Minibinder variants against dTDP-4-dehydrorhamnose 3,5-epimerase

Target, a bacterial dTDP-4-dehydrorhamnose 3,5-epimerase: MIFKPTKLKEVFEIELELKGDDRGYFMRNFAVEEFKAHGINAHIVHINRGFNKTKGTIRGFHYQTAPKAEDKILQALSGAFYDIVVDLRRDSSTYKEWQGFEISAEKKNMLVVPKGCAHGIQTLTDNCEMQYLVTEYYSPEHERGIRWNDPGFDFKWPLGSPIVISDKDANWPDFTG

Starting binder: SRLAEAKRGLAELRRRHEAMTEDEFEEAYRRLHRAIKQLGGFMPPLFKELPEIYVANLEARSR

Structure prediction before any mutation:
């Protein structure tokens, strides 16, 4: 795995390395020692899959507050999505800044979203399947969100407004800090 | 030694990354990342230095 830092501290884009022959390929998507060597939390408690039928679907933004903050490691199993990471770490030099990343099955890349960051996605293809590893259990009391069009941010979605979005994700309150 | 070569590679990449194209830098970064991974027990110290060069390159690209 090749670990590429971003302008947001502790946010990584990972290039997966294929070992191939005439039968196909093998690639390692998780390695405790490699993650720890880059300061990434490797204590995975859940591995989740999600499927989005419709291109242009938005999910998020989601995060959990301390002490239930989570890291997420995301990849596309099929199709592609755009992931926007928002830095909500109050002591960060990039607080309230964001960056978007194209994650795809074709690119064979992954995204690391550390504790204290929110993320949201827009699917770039139909039939997009995602896998994500999480380092903390779901906690409804600590769940927070940011609306896809929150006026406190200048989010730029590749396909514009969502084609599909849940009522919950469409109605997060304005972010106040 | 492979360690000495990796240390020289880090120093060279740090000095020269602004003179590289993005594609040249990305490929040089991958080669060095793979070389450091093969060192085993020296991996943690060098994997602290290597990401710093990547960040410096991102900042240079944005100027």
């Amino acid at each position: 795995m090749i670990f590429k830092p971003t302008k947001l501290k502790e946010v990584f884009e990972i290039e997966l390395e294929l070992k191939g022959d005439d039968r196909g390929y093998f690639m390692r998507n998780f390695a405790v020692e490699e993650f720890k060597a880059h300061g990434i939390n490797a204590h995975i408690v859940h591995i989740n899959r999600g499927f989005n039928k419709t291109k242009g679907t938005i999910r998020g933004f989601h995060y959990q507050t301390a002490p239930k903050a989570e890291d997420k490691i995301l990849q596309a199993l099929s199709g592609a999505f755009y992931d926007i990471v928002v830095d909500l770490r109050r002591d960060s030099s990039t607080y309230k800044e964001w960056q978007g990343f194209e994650i795809s099955a074709e690119k064979k890349n992954m995204l690391v979203v550390p504790k204290g960051c929110a993320h949201g996605i827009q699917t770039l293809t139909d039939n997009c399947e995602m896998q994500y590893l999480v380092t903390e259990y779901y906690s409804p009391e600590h769940e927070r969100g940011i609306r896809w069009n929150d006026p406190g941010f200048d989010f730029k979605w590749p396909l514009g407004s969502p084609i599909v979005i849940s009522d919950k994700d469409a109605n997060w309150p304005d972010f106040t800090g | 030694s492979r360690l000495a070569e990796a240390k020289r590679g880090l120093a060279e990449l740090r000095r020269r990354h602004e003179a590289m194209t993005e594609d040249e830098f990305e490929e040089a970064y991958r080669r060095l990342h793979r070389a450091i991974k093969q060192l085993g027990g020296f991996m943690p110290p060098l994997f602290k230095e290597l990401p710093e060069i990547y960040v410096a390159n991102l900042e240079a690209r944005s100027r």

All structures and mutation effects here are inferred from computational predictions, not measured.

1. With p.His33Asp and p.Tyr54Val, the variant scores far below the template (the best design so far, here the starting binder). In the template, His33 on helix 2 rests on target Ile2 and hydrogen-bonds to the target's Phe3 backbone, while Tyr54 on helix 3 covers target Lys4 and Pro5. The variant cannot be placed reliably, perhaps because shorter side chains cannot replace these rings.

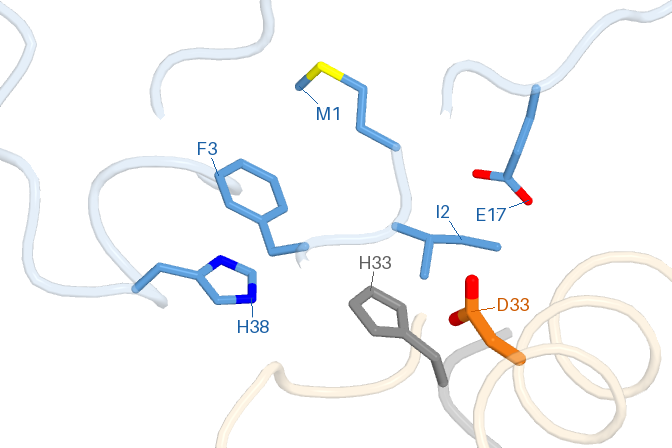
The p.His33Asp site, with the old side chain in gray, the new in orange, and target Met1, Ile2, Phe3, Glu17 and His38 in blue. Here and below, any dashes link polar atoms that lie close in one sampled model; the text counts only contacts that most of the models share.

2. The pair p.Lys37Ala and p.Tyr54Phe is computed to be strongly unfavorable. Alanine gives up the lysine's packing and salt bridge with target Glu34, and the binder shifts position. Phe54 still lies against target Lys4 and Pro5, which points toward the lost lysine, although the missing tyrosine hydroxyl may also matter.

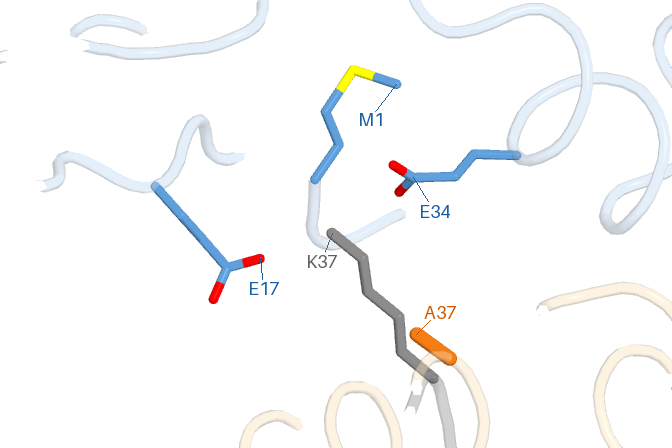
Binder p.Lys37Ala beside target Met1, Glu17 and Glu34.

3. A variant carrying p.Lys37Pro and p.Leu58Phe is predicted to bind much more weakly. It replaces the binder's partners for target Glu34 and Thr6, respectively, and yields no dependable binding mode. Proline removes the positive charge and, lacking a backbone NH, may also distort helix 2.

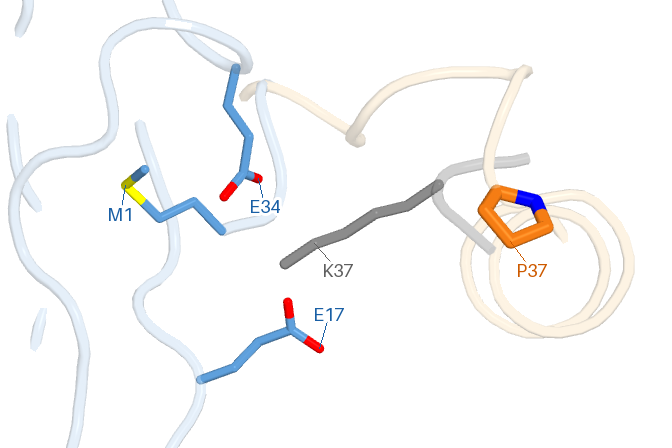
Binder p.Lys37Pro, overlaid on the template's pose, with target Met1, Glu17 and Glu34.

4. Combining p.Phe47Leu with p.Leu58Arg scores below the template. Leucine at binder position 47 still meets target His38, as phenylalanine does, but Arg58 fails to keep the contact with target Thr6. A flexible, charged side chain may be a poor substitute for nonpolar packing there.

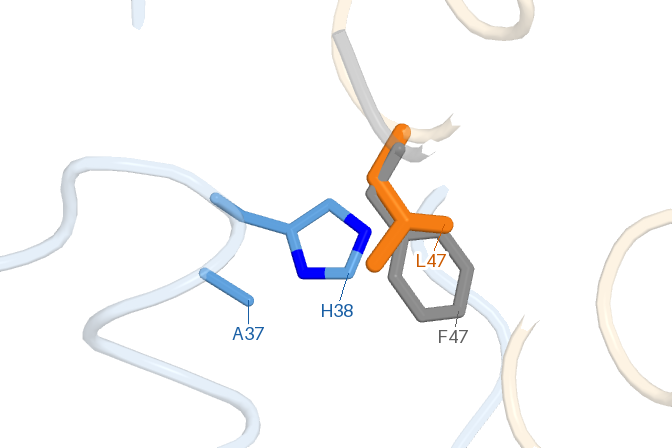
Binder p.Phe47Leu next to target Ala37 and His38.

5. Together, p.Arg30Trp and p.Phe47Asn are computed to be highly unfavorable. The template's Arg30 leans on target Ile2 and pairs with target Glu15, a salt bridge tryptophan cannot form. Asparagine also offers target His38 less surface than phenylalanine does. The modelled complex is too uncertain to show new contacts.

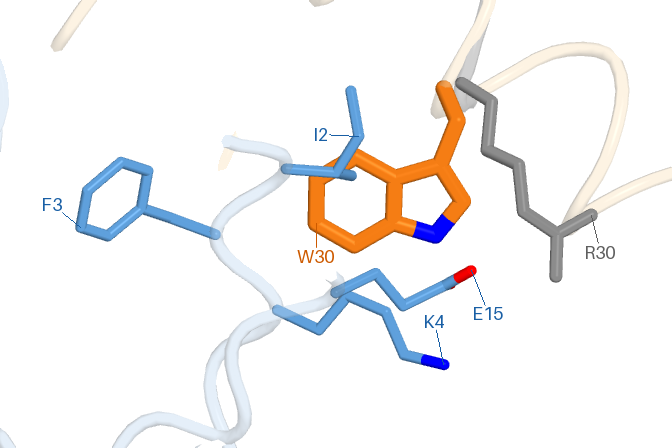
Binder p.Arg30Trp, overlaid on the template's pose, with target Ile2, Phe3, Lys4 and Glu15.

6. With p.His33Gly and p.Phe47Leu, predicted binding is much weaker, and no trustworthy placement emerges. Glycine leaves nothing to reach target Ile2 or the Phe3 backbone, and it tends to loosen helices. Since Leu47 retains its contact with target His38 in variant 4, glycine is the likelier cause.

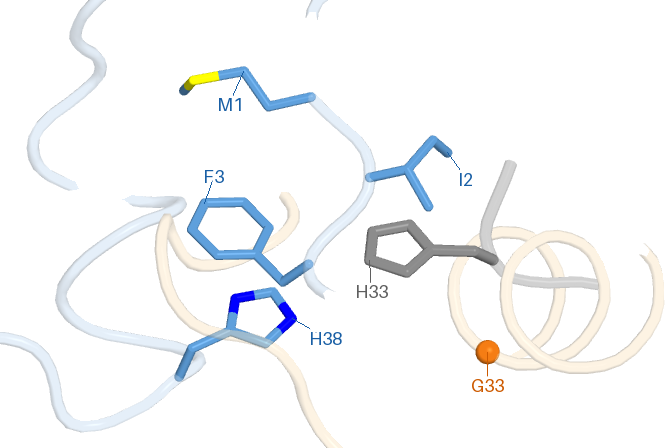
Binder p.His33Gly, overlaid on the template's pose, with target Met1, Ile2, Phe3 and His38.

7. The mutations p.Glu26Asp and p.Val55Asp score below the template. One methylene shorter than glutamate, Asp26 loses the salt bridge to target Lys4. Asp55 stays against target Pro5, but sets a carboxylate on a nonpolar ring that valine probably suits better.

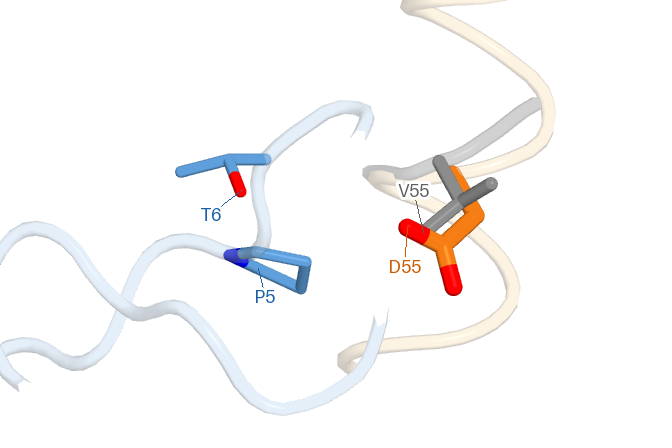
Binder p.Val55Asp near target Pro5 and Thr6.

8. Introducing p.Lys37Met and p.Leu58Val is computed to be unfavorable. Methionine preserves the packing against target Glu34 but has no charge for a salt bridge, and the shorter Val58 no longer reliably reaches target Thr6. Either loss could account for the decline.

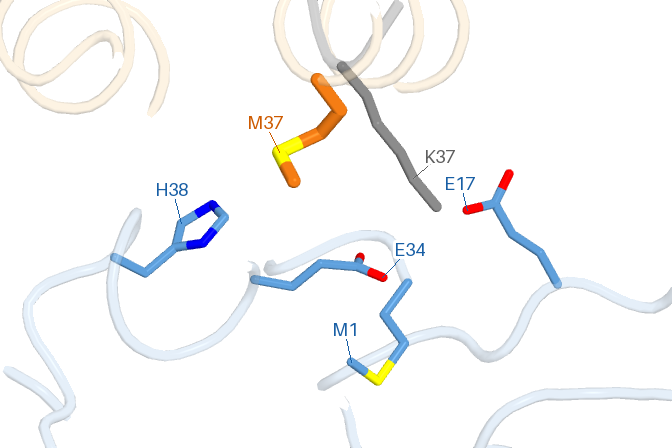
Binder p.Lys37Met with target Met1, Glu17, Glu34 and His38.

9. The variant with p.His33Phe and p.Pro51Met scores about level with the template, which is retained. Phe33 trades the backbone hydrogen bond for wider packing on target Ile2, Phe3 and His38. Met51 extends beyond target Pro5 to Phe3, Phe12 and His38. Meanwhile, binder Lys37 and Phe47 stop packing against target Glu34 and His38, respectively, so gains and losses may cancel.

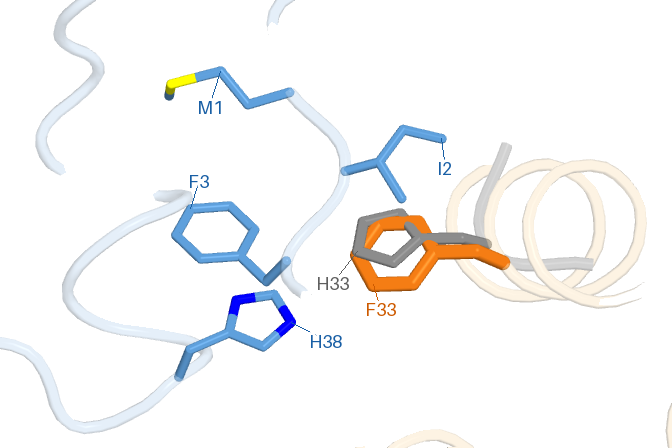
Binder p.His33Phe among target Met1, Ile2, Phe3 and His38.

10. Pairing p.Tyr29Ala with p.Arg34Glu is predicted to weaken binding greatly. Alanine removes a ring that lies on target Ile2 and hydrogen-bonds to the target's Phe3 backbone. Glutamate reverses the charge that pairs with target Glu17, plausibly turning attraction into repulsion. The variant's position on the target remains unresolved.

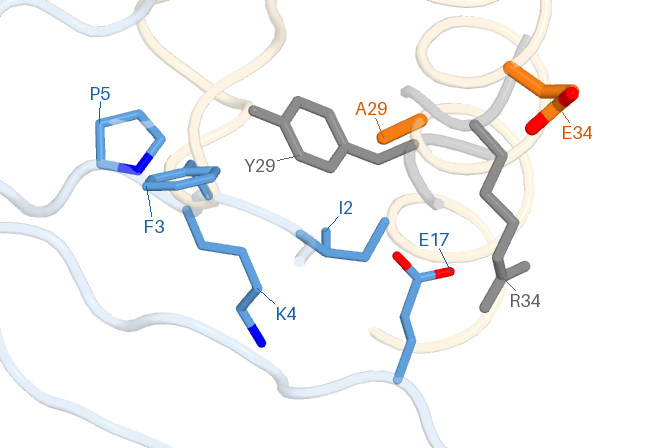
Binder p.Tyr29Ala and p.Arg34Glu, overlaid on the template's pose, with target Ile2, Phe3, Lys4, Pro5 and Glu17.

11. The combination of p.Arg34Phe and p.Lys37Tyr scores far below the template. Phe34 only grazes target Glu17, while Tyr37 rests on target Glu34 without pairing with its charge. Both salt bridges disappear, suggesting that aromatic bulk cannot stand in for positive charge at this acidic patch.

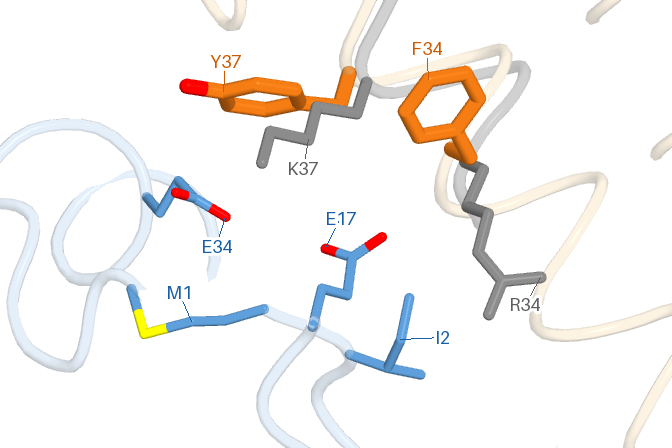
Binder p.Arg34Phe and p.Lys37Tyr with target Met1, Ile2, Glu17 and Glu34.

12. With p.Arg34Lys and p.Tyr54Gln, the binder is predicted to bind far more weakly. Lysine keeps the charge facing target Glu17 but has less reach, and glutamine lacks the flat ring that covers target Lys4 and Pro5. Both explanations are tentative, as the variant has no well-defined docking geometry.

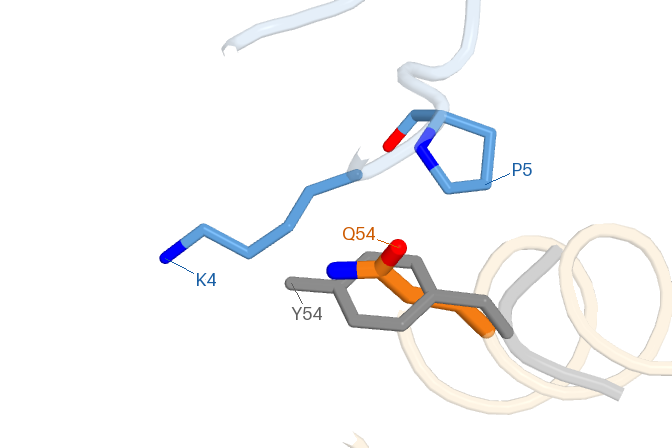
Binder p.Tyr54Gln beside target Lys4 and Pro5.

13. The pair p.Glu26Gln and p.Lys37Arg scores above the template, and both are carried forward. Gln26 exchanges the salt bridge to target Lys4 for a hydrogen bond and removes a negative charge near target Glu15. Arg37 keeps the interactions with target Glu34, while its broad guanidinium group also engages target Glu17 and the Met1 backbone. Binder Met43 and Pro44 gain contacts with target Glu33 and Ala37, respectively. Reduced repulsion and the wider polar network may both contribute.

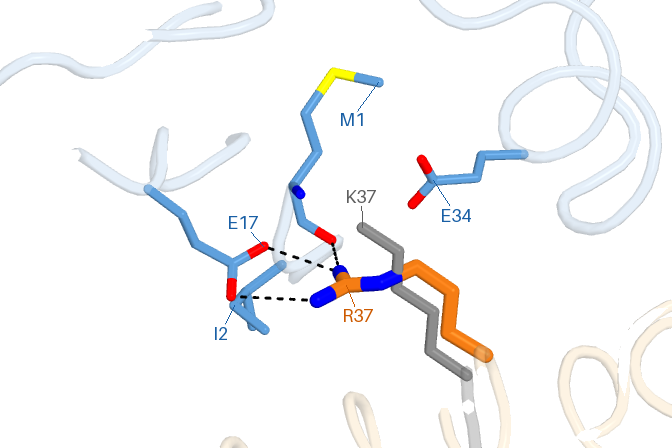
Binder p.Lys37Arg with target Met1, Ile2, Glu17 and Glu34.

14. Adding p.Arg2Lys and p.Pro51Ala is computed to be favorable, and this variant becomes the template. Binder position 2, on helix 1, has no lasting target contact with either residue. Ala51 sits on target Pro5 as proline does, and binder Met43 leaves target Glu33. These contacts do not explain the gain, though alanine may suit helix 3 better.

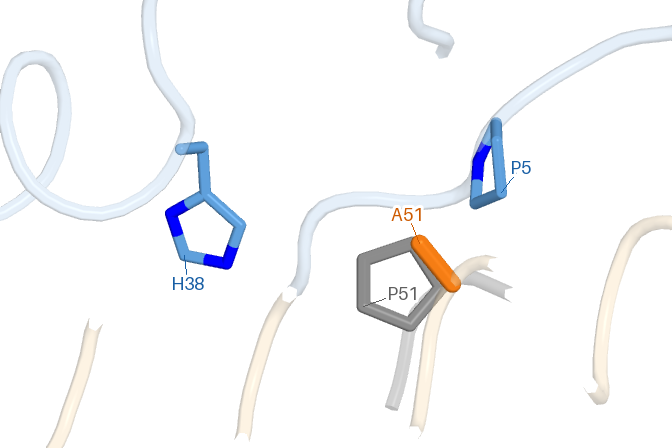
Binder p.Pro51Ala near target Pro5 and His38.

15. A variant with p.Arg34Lys and p.Arg37Lys is predicted to bind more weakly. Lys34 settles against target Ile2 instead of pairing with Glu17. Lys37 still bridges target Glu17 and Glu34 but loses the hydrogen bond to the Met1 backbone. Although binder Phe42 gains a contact with target Glu33, charge alone seems insufficient to replace both arginines.

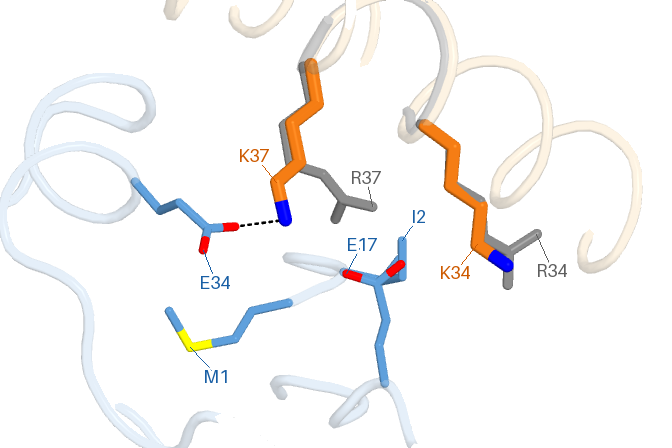
Binder p.Arg34Lys and p.Arg37Lys with target Met1, Ile2, Glu17 and Glu34.

16. With p.Phe42Leu and p.Met43Ser, the binder is predicted to bind more tightly, and both mutations join the template. Neither residue at binder position 42 holds a stable target contact, and Ser43 merely brushes target Ala37, where methionine packs. The contacts offer no clear reason for the improvement.

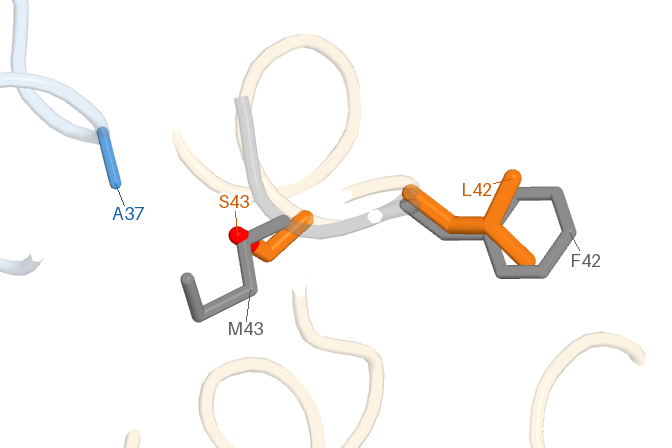
Binder p.Phe42Leu and p.Met43Ser near target Ala37.

17. Together, p.His33Phe and p.Tyr54Ser score far below the template. Phe33 contacts target Ile2, Phe3 and His38 without the histidine's hydrogen bond, and Ser54 keeps target Pro5 but loses Lys4. Binder Tyr29 picks up that lysine, yet Arg37 stops packing on target Glu34, and Pro44 and Phe47 leave target Ala37. Because Phe33 is tolerated in variant 9, albeit in another background, suspicion falls on the loss of Tyr54.

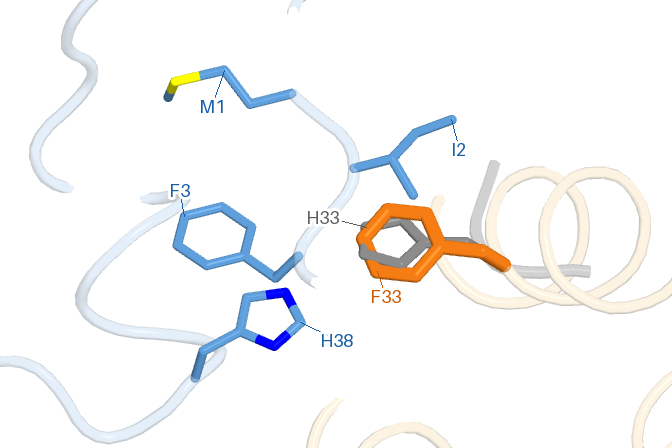
Binder p.His33Phe with target Met1, Ile2, Phe3 and His38.

18. The mutations p.Arg37Pro and p.Leu58Phe are computed to be very unfavorable. Proline forfeits the network with target Met1, Glu17 and Glu34, while Phe58 leaves target Thr6 and only skims Gln99. Binder His33 and Pro44 also lose target His38 and Ala37, respectively. As in variant 3, a disturbed helix may compound the lost charge.

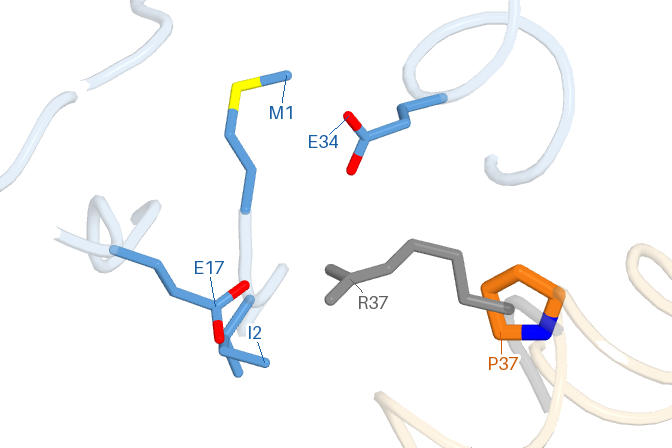
Binder p.Arg37Pro with target Met1, Ile2, Glu17 and Glu34.

The best design is variant 16, which scores far above the starting binder and has a confidently predicted interface. It carries p.Arg2Lys, p.Glu26Gln, p.Lys37Arg, p.Phe42Leu, p.Met43Ser and p.Pro51Ala.

Final binder: SKLAEAKRGLAELRRRHEAMTEDEFQEAYRRLHRAIRQLGGLSPPLFKELAEIYVANLEARSR

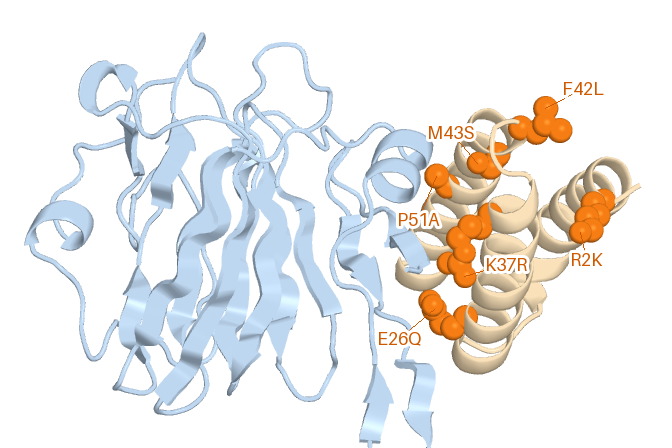
The whole final complex, with the target in pale blue, the binder in pale orange and side chains that differ from the start as orange spheres.

On binder helix 2, the predictions favor long, positive side chains facing the target's glutamates: Arg30 at Glu15, Arg34 at Glu17, and Arg37 at both Glu17 and Glu34. Tyr29 and His33 supply rings that cover target Ile2 and hydrogen-bond to the Phe3 backbone, while neutral Gln26 reaches target Lys4 without repelling Glu15.

On helix 3, they favor mostly nonpolar packing: aromatic Tyr54 over target Lys4 and Pro5, compact Ala51 and Val55 around that proline, Leu58 at target Thr6, Pro44 at target Ala37, and Phe47 at target Ala37 and His38. They disfavor proline at binder position 37, removing the positive charges, replacing the rings at 29, 33 or 54 with smaller nonaromatic residues, and placing charge at 55 or 58. Since every variant changes two residues, each single-position preference remains an inference.